Antibody Fv substitutions against a Capitella teleta globin

The target is a globin domain-containing protein from Capitella teleta: MVDLTEQQKTLIANGWAVIKKNLKQNGADAFILLFTMKPAYQDYFSTFKGMSMEEIALSGKMRAHGSMFMGALAGIIENLDDLECAAEILRSKVQSHEKRNIGRQHFHDLLYVVFPAFLAQKLGKDFTDEAGAAWMTAVGILMSVIDDELAKMEQLSVA

The starting Fv, with heavy (HC) and light (LC) chains each numbered sequentially: VH: EVQLQQFGAELVKPGASVKISCKASGYTLTYLSMDWVKQSHGKSLEWIGDILLPTGDTVYNQKFKGKATLTVDKSSSTAYMELRSLTSEDTAIYYCARIGFSYNPHWGQGTSVTVSS VL: DIVMTQSPSSLSVSAGEKVTMSCKSSQSLVLGEFLGNFLAWYQQKPGQPPKLLISGASDRQSGVPDRFTGSGSGTDFTLTISSVQAEDLAVYYCQNDLPGRPTFGAGTKLELK

Co-folded model of the target and the binder:
């Protein structure tokens, strides 16, 4: 697992401080962006199935889901100085999502495609090349943990 | 600061292939995506596709599927685009760019590809 | 694909004049209530790659003179140059910057008399 430098941790913490000022709405916005970019993913959420983006954007259900998502993300982001801890939090999320047929491609699309677009939107000019590299290094670490956990789960299923 | 370096010009014959490069310098962009854009003379900009540098995963504009192939060499921080079965309609300037971060885009200088008998 | 329509195709003005050009998208560039506008303006001078002027419909990039102003929301956007300078000779493109597939307008060519 590649470690983050102290400068990278600082850049991530600075960006996170902006996002955490409104975790509920920022969580909702991240999922609105996900469903817009990947419409089929809306079907994985029975709560939102069949709703228009306008209905979802005004929904207390989306704000609640976004708040829970951001709580989990906070647990990971705020433990970047203890990557073993952050990794175990993430492995638990991978395991719980397997039951809903959420696998590598879904995590990949969320973390590599949707999340950088979300960060760019929320951080604006503060999403500098250095900050982007720091955040995407962290994303790469998270994806390696996800890939490892999914491979372990697949091996157990085959056996 | 990030810079995207592209080289010069390519004069090629119809039916041939050409492979053009885009080298990132300054900060390494191996964890980000790279976009490719075509600009024919007197025309607007057309997005060809992107490649996600950490994974090599690609997304293509349907118009360019089968025409363009995007690859990356992470060890040299160099992205490549191969154009195959060239025709005069492929004559254009081809840019590499990072436009997935809309507030901090980077553009290469472009590579001019001329397809001529 | 989101079609970006720019008008006029060209403008010929004297230095110091105010210029306004239009960009319309075939779909809203605002998602939900709070995401967007996903609209950028580029300047392209002859022989050069495009240069970003404005992102988020109205957010001027560092180093871009304050005579450049972006406005509008949703589907209708405007770039205004309050007092055209000689160095502003270029083609101006608007860009749909929604994640996934960026699309560009055909451009507005600015010429000085």
């Amino acid at each position: 697992m590649v470690d983050l430098t102290e400068q990278q941790k600082t850049l991530i913490a600075n960006g996170w401080a902006v996002i955490k000022k409104n975790l509920k709405q920022n969580g909702a916005d991240a999922f609105i962006l996900l469903f817009t970019m990947k419409p089929a993913y809306q079907d994985y959420f029975s709560t939102f199935k069949g709703m228009s983006m306008e209905e979802i954007a005004l929904s207390g259900k989306m704000r609640a889901h976004g708040s829970m998502f951001m709580g989990a993300l906070a647990g990971i982001i705020e433990n970047l100085d203890d990557l073993e801890c952050a990794a175990e939090i993430l492995r638990s999320k991978v395991q719980s999502h397997e039951k809903r047929n959420i696998g590598r491609q879904h995590f990949h699309d969320l973390l590599y495609v949707v999340f950088p677009a979300f960060l760019a939107q929320k951080l604006g000019k503060d999403f500098t090349d250095e900050a982007g590299a720091a955040w995407m290094t962290a994303v790469g670490i998270l994806m390696s943990v996800i890939d490892d956990e999914l491979a372990k789960m697949e091996q157990l299923s085959v056996a | 600061e990030v810079q995207l370096q592209q080289f010069g010009a390519e004069l090629v014959k119809p039916g041939a292939s050409v492979k053009i490069s885009c080298k990132a310098s300054g900060y390494t962009l191996t964890y980000l995506s790279m976009d490719w854009v075509k600009q024919s003379h007197g025309k607007s900009l057309e997005w060809i596709g992107d490649i996600l540098l950490p994974t090599g995963d690609t997304v293509y504009n349907q118009k360019f599927k089968g025409k363009a192939t995007l690859t990356v060499d992470k060890s040299s921080s160099t992205a490549y685009m191969e154009l195959r079965s060239l025709t005069s309609e492929d004559t254009a300037i081809y840019y590499c760019a990072r436009i997935g971060f809309s507030y901090n885009p980077h553009w290469g200088q472009g590579t001019s590809v001329t397809v001529s008998s | 694909d989101i079609v970006m329509t720019q008008s006029p195709s060209s403008l010929s003005v004297s230095a110091g004049e105010k210029v306004t050009m239009s960009c319309k998208s075939s779909q809203s560039l605002v998602l939900g209530e709070f995401l967007g506008n996903f609209l950028a303006w580029y300047q392209q001078k002859p022989g050069q790659p495009p240069k970003l002027l404005i992102s988020g419909a109205s957010d001027r990039q560092s180093g871009v003179p304050d005579r450049f102003t972006g406005s509008g929301s949703g589907t209708d956007f405007t770039l205004t140059i309050s007092s055209v300078q000689a160095e502003d000779l270029a083609v101006y493109y608007c860009q749909n910057d929604l994640p996934g597939r960026p699309t560009f307008g055909a451009g507005t060519k600015l010429e000085l008399k």

All structures and outcomes here are computed predictions that have not been verified by measurement.

The mutant with serine in place of LC Leu35 and threonine in place of LC Phe38 shows reduced predicted binding relative to the starting Fv, which remains the working design. Leu35 lies against target Asp29, Ile32, Leu33 and Gln121, whereas serine holds no lasting contact. Threonine only grazes target Gln121, where the phenylalanine rested. LC Glu33 gains contact with target Gln25, but this apparently cannot replace the lost hydrophobic bulk.

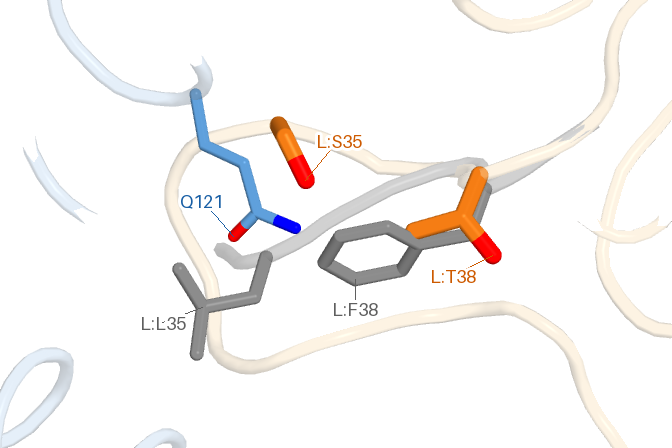
LC Ser35 and Thr38 (new side chains, orange) replace Leu35 and Phe38 (old, gray) near Gln121 (target, blue), with the old binder overlaid on the new pose. The close-ups each come from a single predicted structure, whose polar contacts are dashed; a bond that most other predictions lack is treated as absent in the text.

Swapping in arginine for HC Asn104 and glycine for LC Glu33 is predicted to leave a weaker binder, and the pair is dropped. Asn104 hydrogen-bonds to the backbone of target Phe127, while the longer arginine merely brushes target Thr128, suggesting that a short amide fits better. LC position 33 makes only marginal contact either way, although neighboring LC Phe34 changes partners and LC Leu35 loses target Asp29.

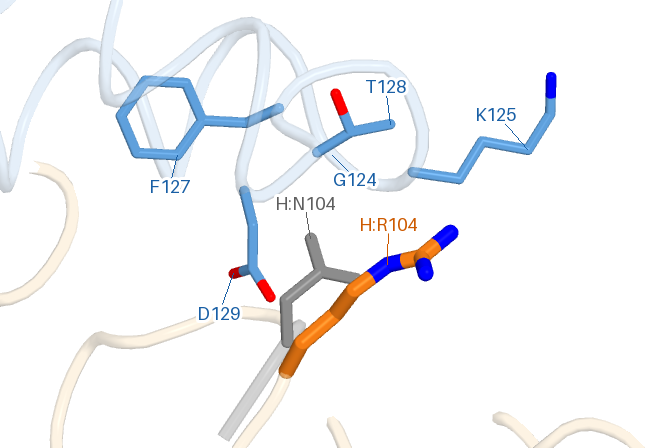
Arginine in place of HC Asn104, with target Gly124, Lys125, Phe127, Thr128 and Asp129.

Phenylalanine in place of HC Tyr31, with isoleucine in place of HC Leu32, is expected to leave affinity about intact, so the working design stands. The new ring keeps target Met136 and adds target Tyr112, Thr137 and Gly140, while isoleucine gives up the leucine's faint contacts. The wider nonpolar footprint brings no evident net benefit.

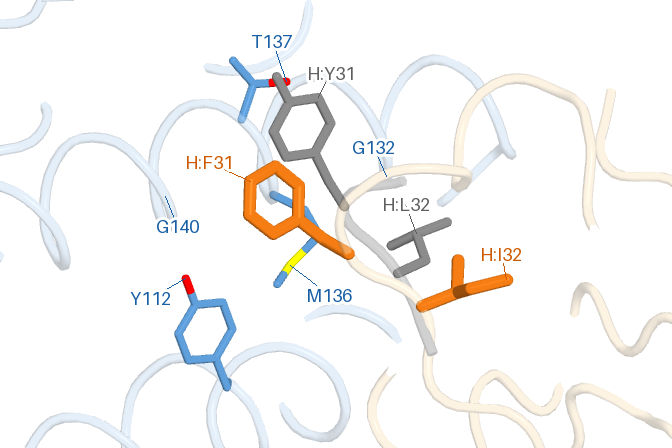
Phenylalanine and isoleucine in place of HC Tyr31 and Leu32, with target Tyr112, Gly132, Met136, Thr137 and Gly140.

With phenylalanine in place of HC Leu52 and glutamate in place of LC Arg60, modelled binding is worse than that of the working design, and neither is kept. Leu52 meets target His108 and Tyr112. The bulkier ring retains only Tyr112, which HC Thr55 now loses. Glutamate scarcely reaches target Lys125 despite their opposite charges, and the backbone hydrogen bond that linked Arg60 to it disappears. Either substitution could be responsible.

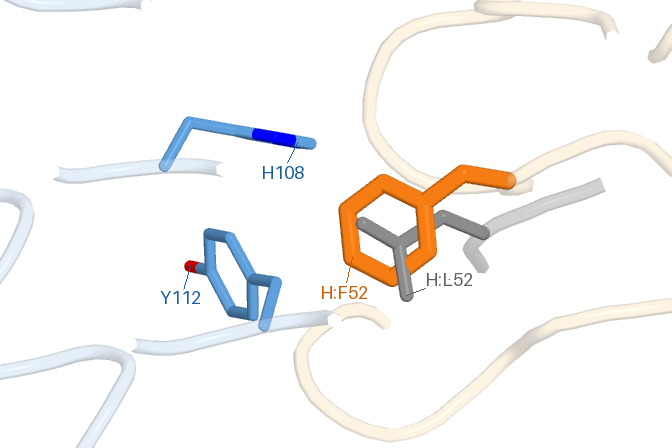
Phenylalanine in place of HC Leu52, with target His108 and Tyr112.

The mutant with isoleucine in place of HC Leu52 and tryptophan in place of HC Phe101 shows improved predicted binding and becomes the working design. Isoleucine keeps target Tyr112 but not His108. Tryptophan stays against target Phe127 and trades target Pro116 for Asp129 and Gly132. Elsewhere, HC Asp57 forms a salt bridge with target Arg104, and LC Phe38 reaches target Leu33. The larger ring may help seat the Fv, but the two substitutions' contributions cannot be separated.

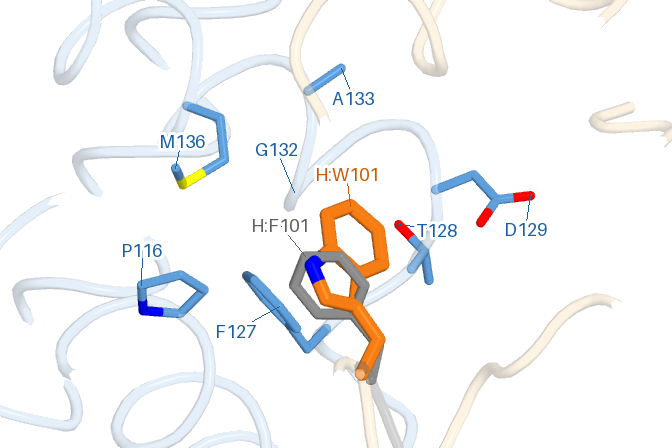
Tryptophan in place of HC Phe101, with target residues including Pro116, Phe127, Asp129 and Gly132.

Methionine in place of LC Leu31 and leucine in place of LC Phe38 are predicted to make a far weaker binder, and both are discarded. In the working design, Leu31 rests on target Thr36, and Phe38 on target Leu33 and Gln121. The mutant cannot be placed reliably on the target, so no new contacts explain the result. Both mutants lacking Phe38 fare worse, which suggests, without isolating it, that the aromatic ring matters.

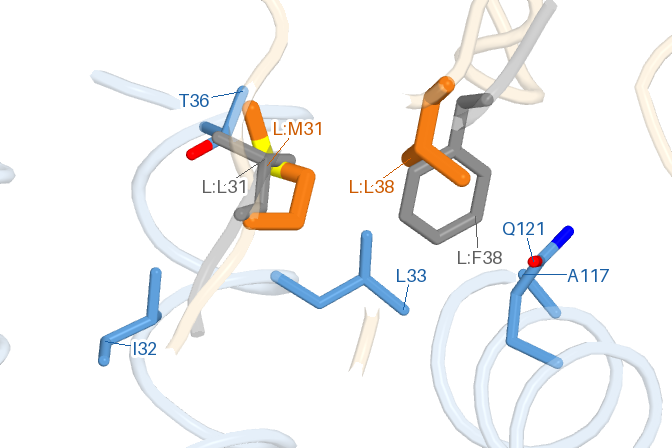
Methionine and leucine in place of LC Leu31 and Phe38, with target Ile32, Leu33, Thr36, Ala117 and Gln121.

Serine in place of both HC Asp57 and LC Phe34 is expected to raise affinity, and the pair enters the working design. Phe34 leans on target Asn22 and Gln25. Ser34 gives up that packing, preserves the backbone hydrogen bonds with target Asp29 and Lys122, and adds side-chain bonds to both, so a small hydroxyl plausibly suits this charged patch. HC Ser57 loses the salt bridge to target Arg104 and most contact with target His108, but HC Thr55 now hydrogen-bonds to that histidine.

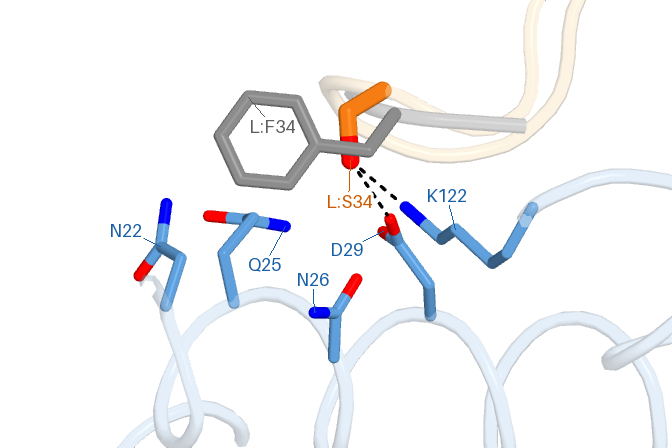
Serine in place of LC Phe34, with target Asn22, Gln25, Asn26, Asp29 and Lys122.

With phenylalanine back in place of HC Trp101 and asparagine in place of LC Ser34, computed binding is on par with that of the working design, which is retained. Phenylalanine contacts target Pro116 and Ala117 instead of Phe127 and Gly132. Asparagine sits against target Gln25 without the serine's hydrogen bonds. New packing by HC Leu32 and LC Leu35 may compensate, and neither Trp101 nor Ser34 appears indispensable.

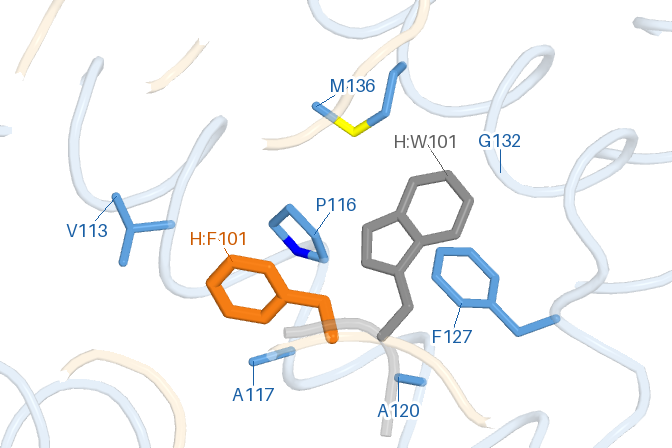
Phenylalanine in place of HC Trp101, with target residues including Pro116, Ala117, Phe127 and Gly132.

The mutant with serine in place of both LC Gly32 and LC Asp97 shows improved modelled binding and is carried forward. Glycine only skims the target, whereas Ser32 hydrogen-bonds to target Asp29. HC Ile52 also gains target Val113, and LC Leu31 gains target Ile32. An added donor for the carboxylate is a plausible cause. LC position 97 has no persistent contact before or after, although removing its charge could help indirectly.

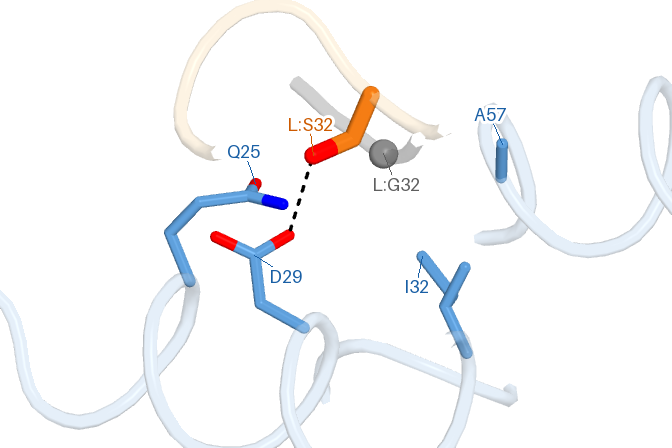
Serine in place of LC Gly32, with target Gln25, Asp29, Ile32 and Ala57.

Swapping in phenylalanine for HC Leu32 and glutamine for LC Gly100 is predicted to give an about equally good binder, and the working design is unchanged. Neither residue at HC position 32 engages the target steadily. Glutamine reaches target Val113, where glycine only brushed target Met37. This gain may be offset as LC Leu31 loses target Ile32 and LC Pro99 loses target Leu33.

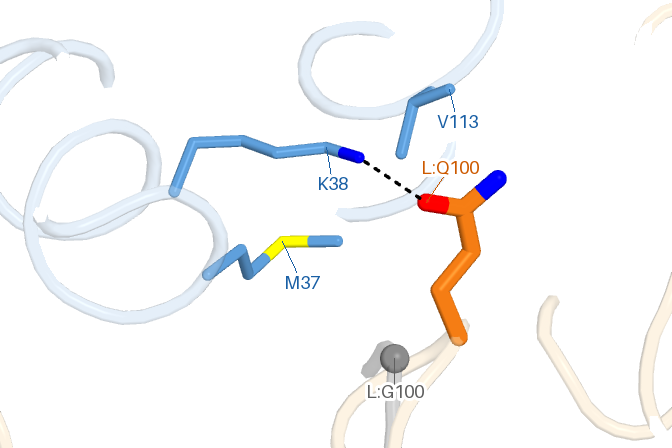
Glutamine in place of LC Gly100, with target Met37, Lys38 and Val113.

Tryptophan in place of both HC Tyr31 and LC Gly36 is expected to lower affinity sharply, and the pair is rejected. Trp31 adds target Asp129, Gly132 and Ala133 to the existing Met136 contact, and Trp36 presses on target Gln121, which glycine hardly reached. However, HC Val2 loses its backbone hydrogen bond with target Asp129, HC Ile52 loses target Val113, and HC Trp101 shifts from target Gly132 to Pro116. The large rings may displace their neighbors, or the LC loop may need glycine's flexibility.

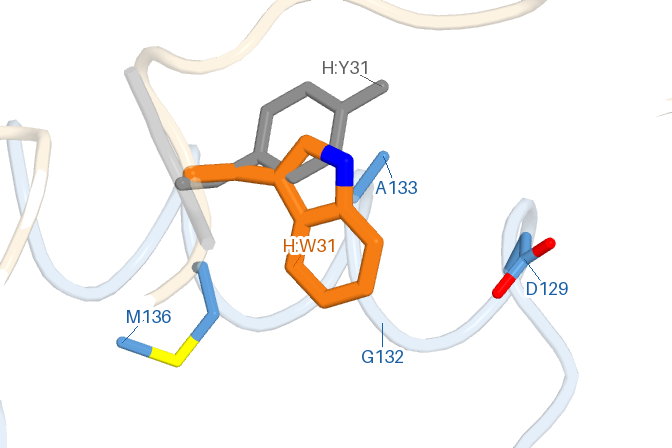
Tryptophan in place of HC Tyr31, with target Asp129, Gly132, Ala133 and Met136.

With serine in place of HC Tyr31 and alanine in place of LC Gln61, predicted binding roughly matches that of the working design, and neither is adopted. Serine gives up target Met136 and only grazes target Ala133, while LC position 61 stays at the fringe of target Lys125. The hydrogen bond from HC Ser102 to target Gln121 also goes. The ring at HC position 31 thus seems dispensable.

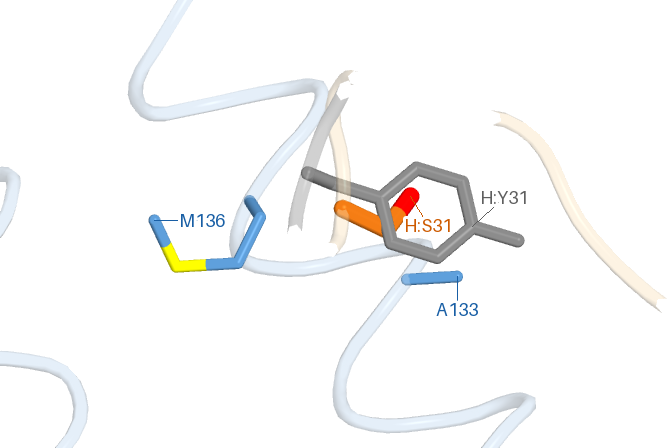
Serine in place of HC Tyr31, with target Ala133 and Met136.

The mutant with proline in place of LC Leu31 and leucine in place of LC Arg101 shows essentially unchanged computed binding and is not taken forward. Proline loosens the leucine's contacts with target Ile32 and Thr36, but LC Leu98 now meets that threonine, perhaps making up the difference. LC position 101 has no stable target contact with either side chain.

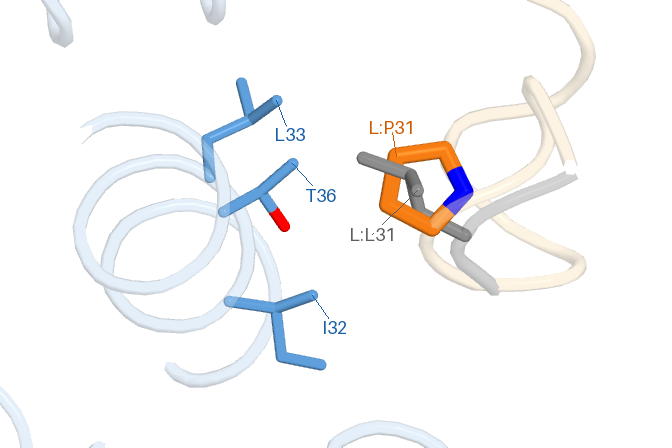
Proline in place of LC Leu31, with target Ile32, Leu33 and Thr36.

Valine in place of HC Tyr31 and asparagine in place of HC His106 are predicted to leave a weaker binder, and both are set aside. Valine loses target Met136, and asparagine loses the histidine's hydrogen bond and packing with target Asp129. HC Tyr27 also releases target Asp129 and Glu130. Because serine is tolerated at HC position 31, the losses around Asp129 are the likelier cause.

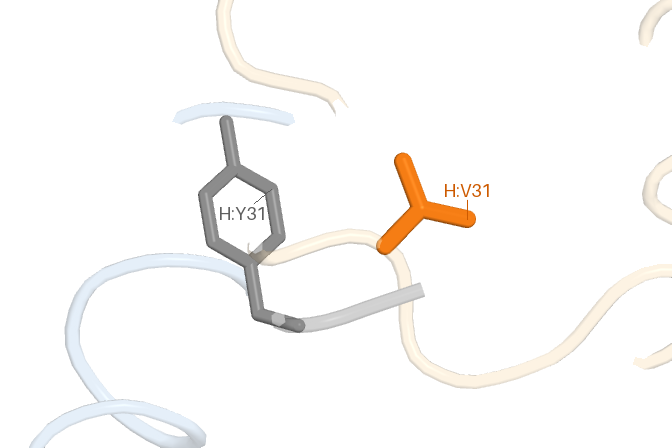
Valine in place of HC Tyr31, with the old binder overlaid on the new pose.

The best design carries HC Ile52, Ser57 and Trp101 with LC Ser32, Ser34 and Ser97, has a confidently modelled interface, and is predicted to bind far better than the starting Fv: VH: EVQLQQFGAELVKPGASVKISCKASGYTLTYLSMDWVKQSHGKSLEWIGDIILPTGSTVYNQKFKGKATLTVDKSSSTAYMELRSLTSEDTAIYYCARIGWSYNPHWGQGTSVTVSS VL: DIVMTQSPSSLSVSAGEKVTMSCKSSQSLVLSESLGNFLAWYQQKPGQPPKLLISGASDRQSGVPDRFTGSGSGTDFTLTISSVQAEDLAVYYCQNSLPGRPTFGAGTKLELK

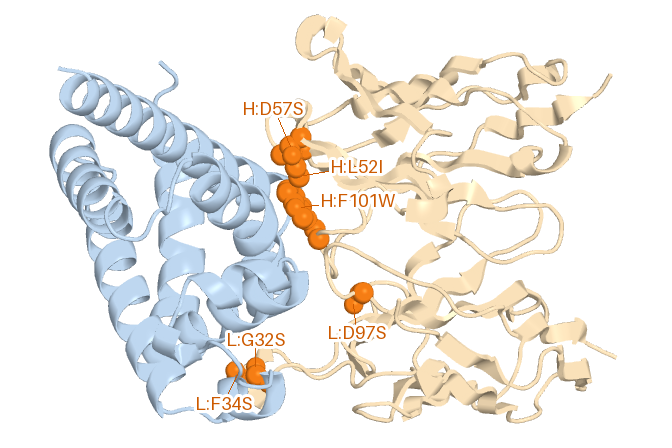
The whole final complex, with the target pale blue, the binder pale orange and side chains that differ from the start as orange spheres.

On the LC, the predictions favor small hydrogen-bonding residues at positions 32 and 34 facing target Asp29, beside hydrophobic Leu35 and aromatic Phe38 over target Leu33 and Gln121. On the HC, they favor an aliphatic residue at 52 against target Tyr112, an aromatic ring at 101, Asn104 at the backbone of target Phe127, and His106 at target Asp129, where the untested HC Arg98 also forms a salt bridge. HC position 31 tolerates phenylalanine or serine, and HC position 57 needs no charge.

Since every substitution is tested in a pair, these assignments remain inferences. The predictions argue against shrinking LC Leu35 and Phe38, giving up the hydrogen bonds at HC Asn104, HC His106 or LC Arg60, and placing tryptophans together at HC 31 and LC 36, where added contact accompanies much weaker predicted binding.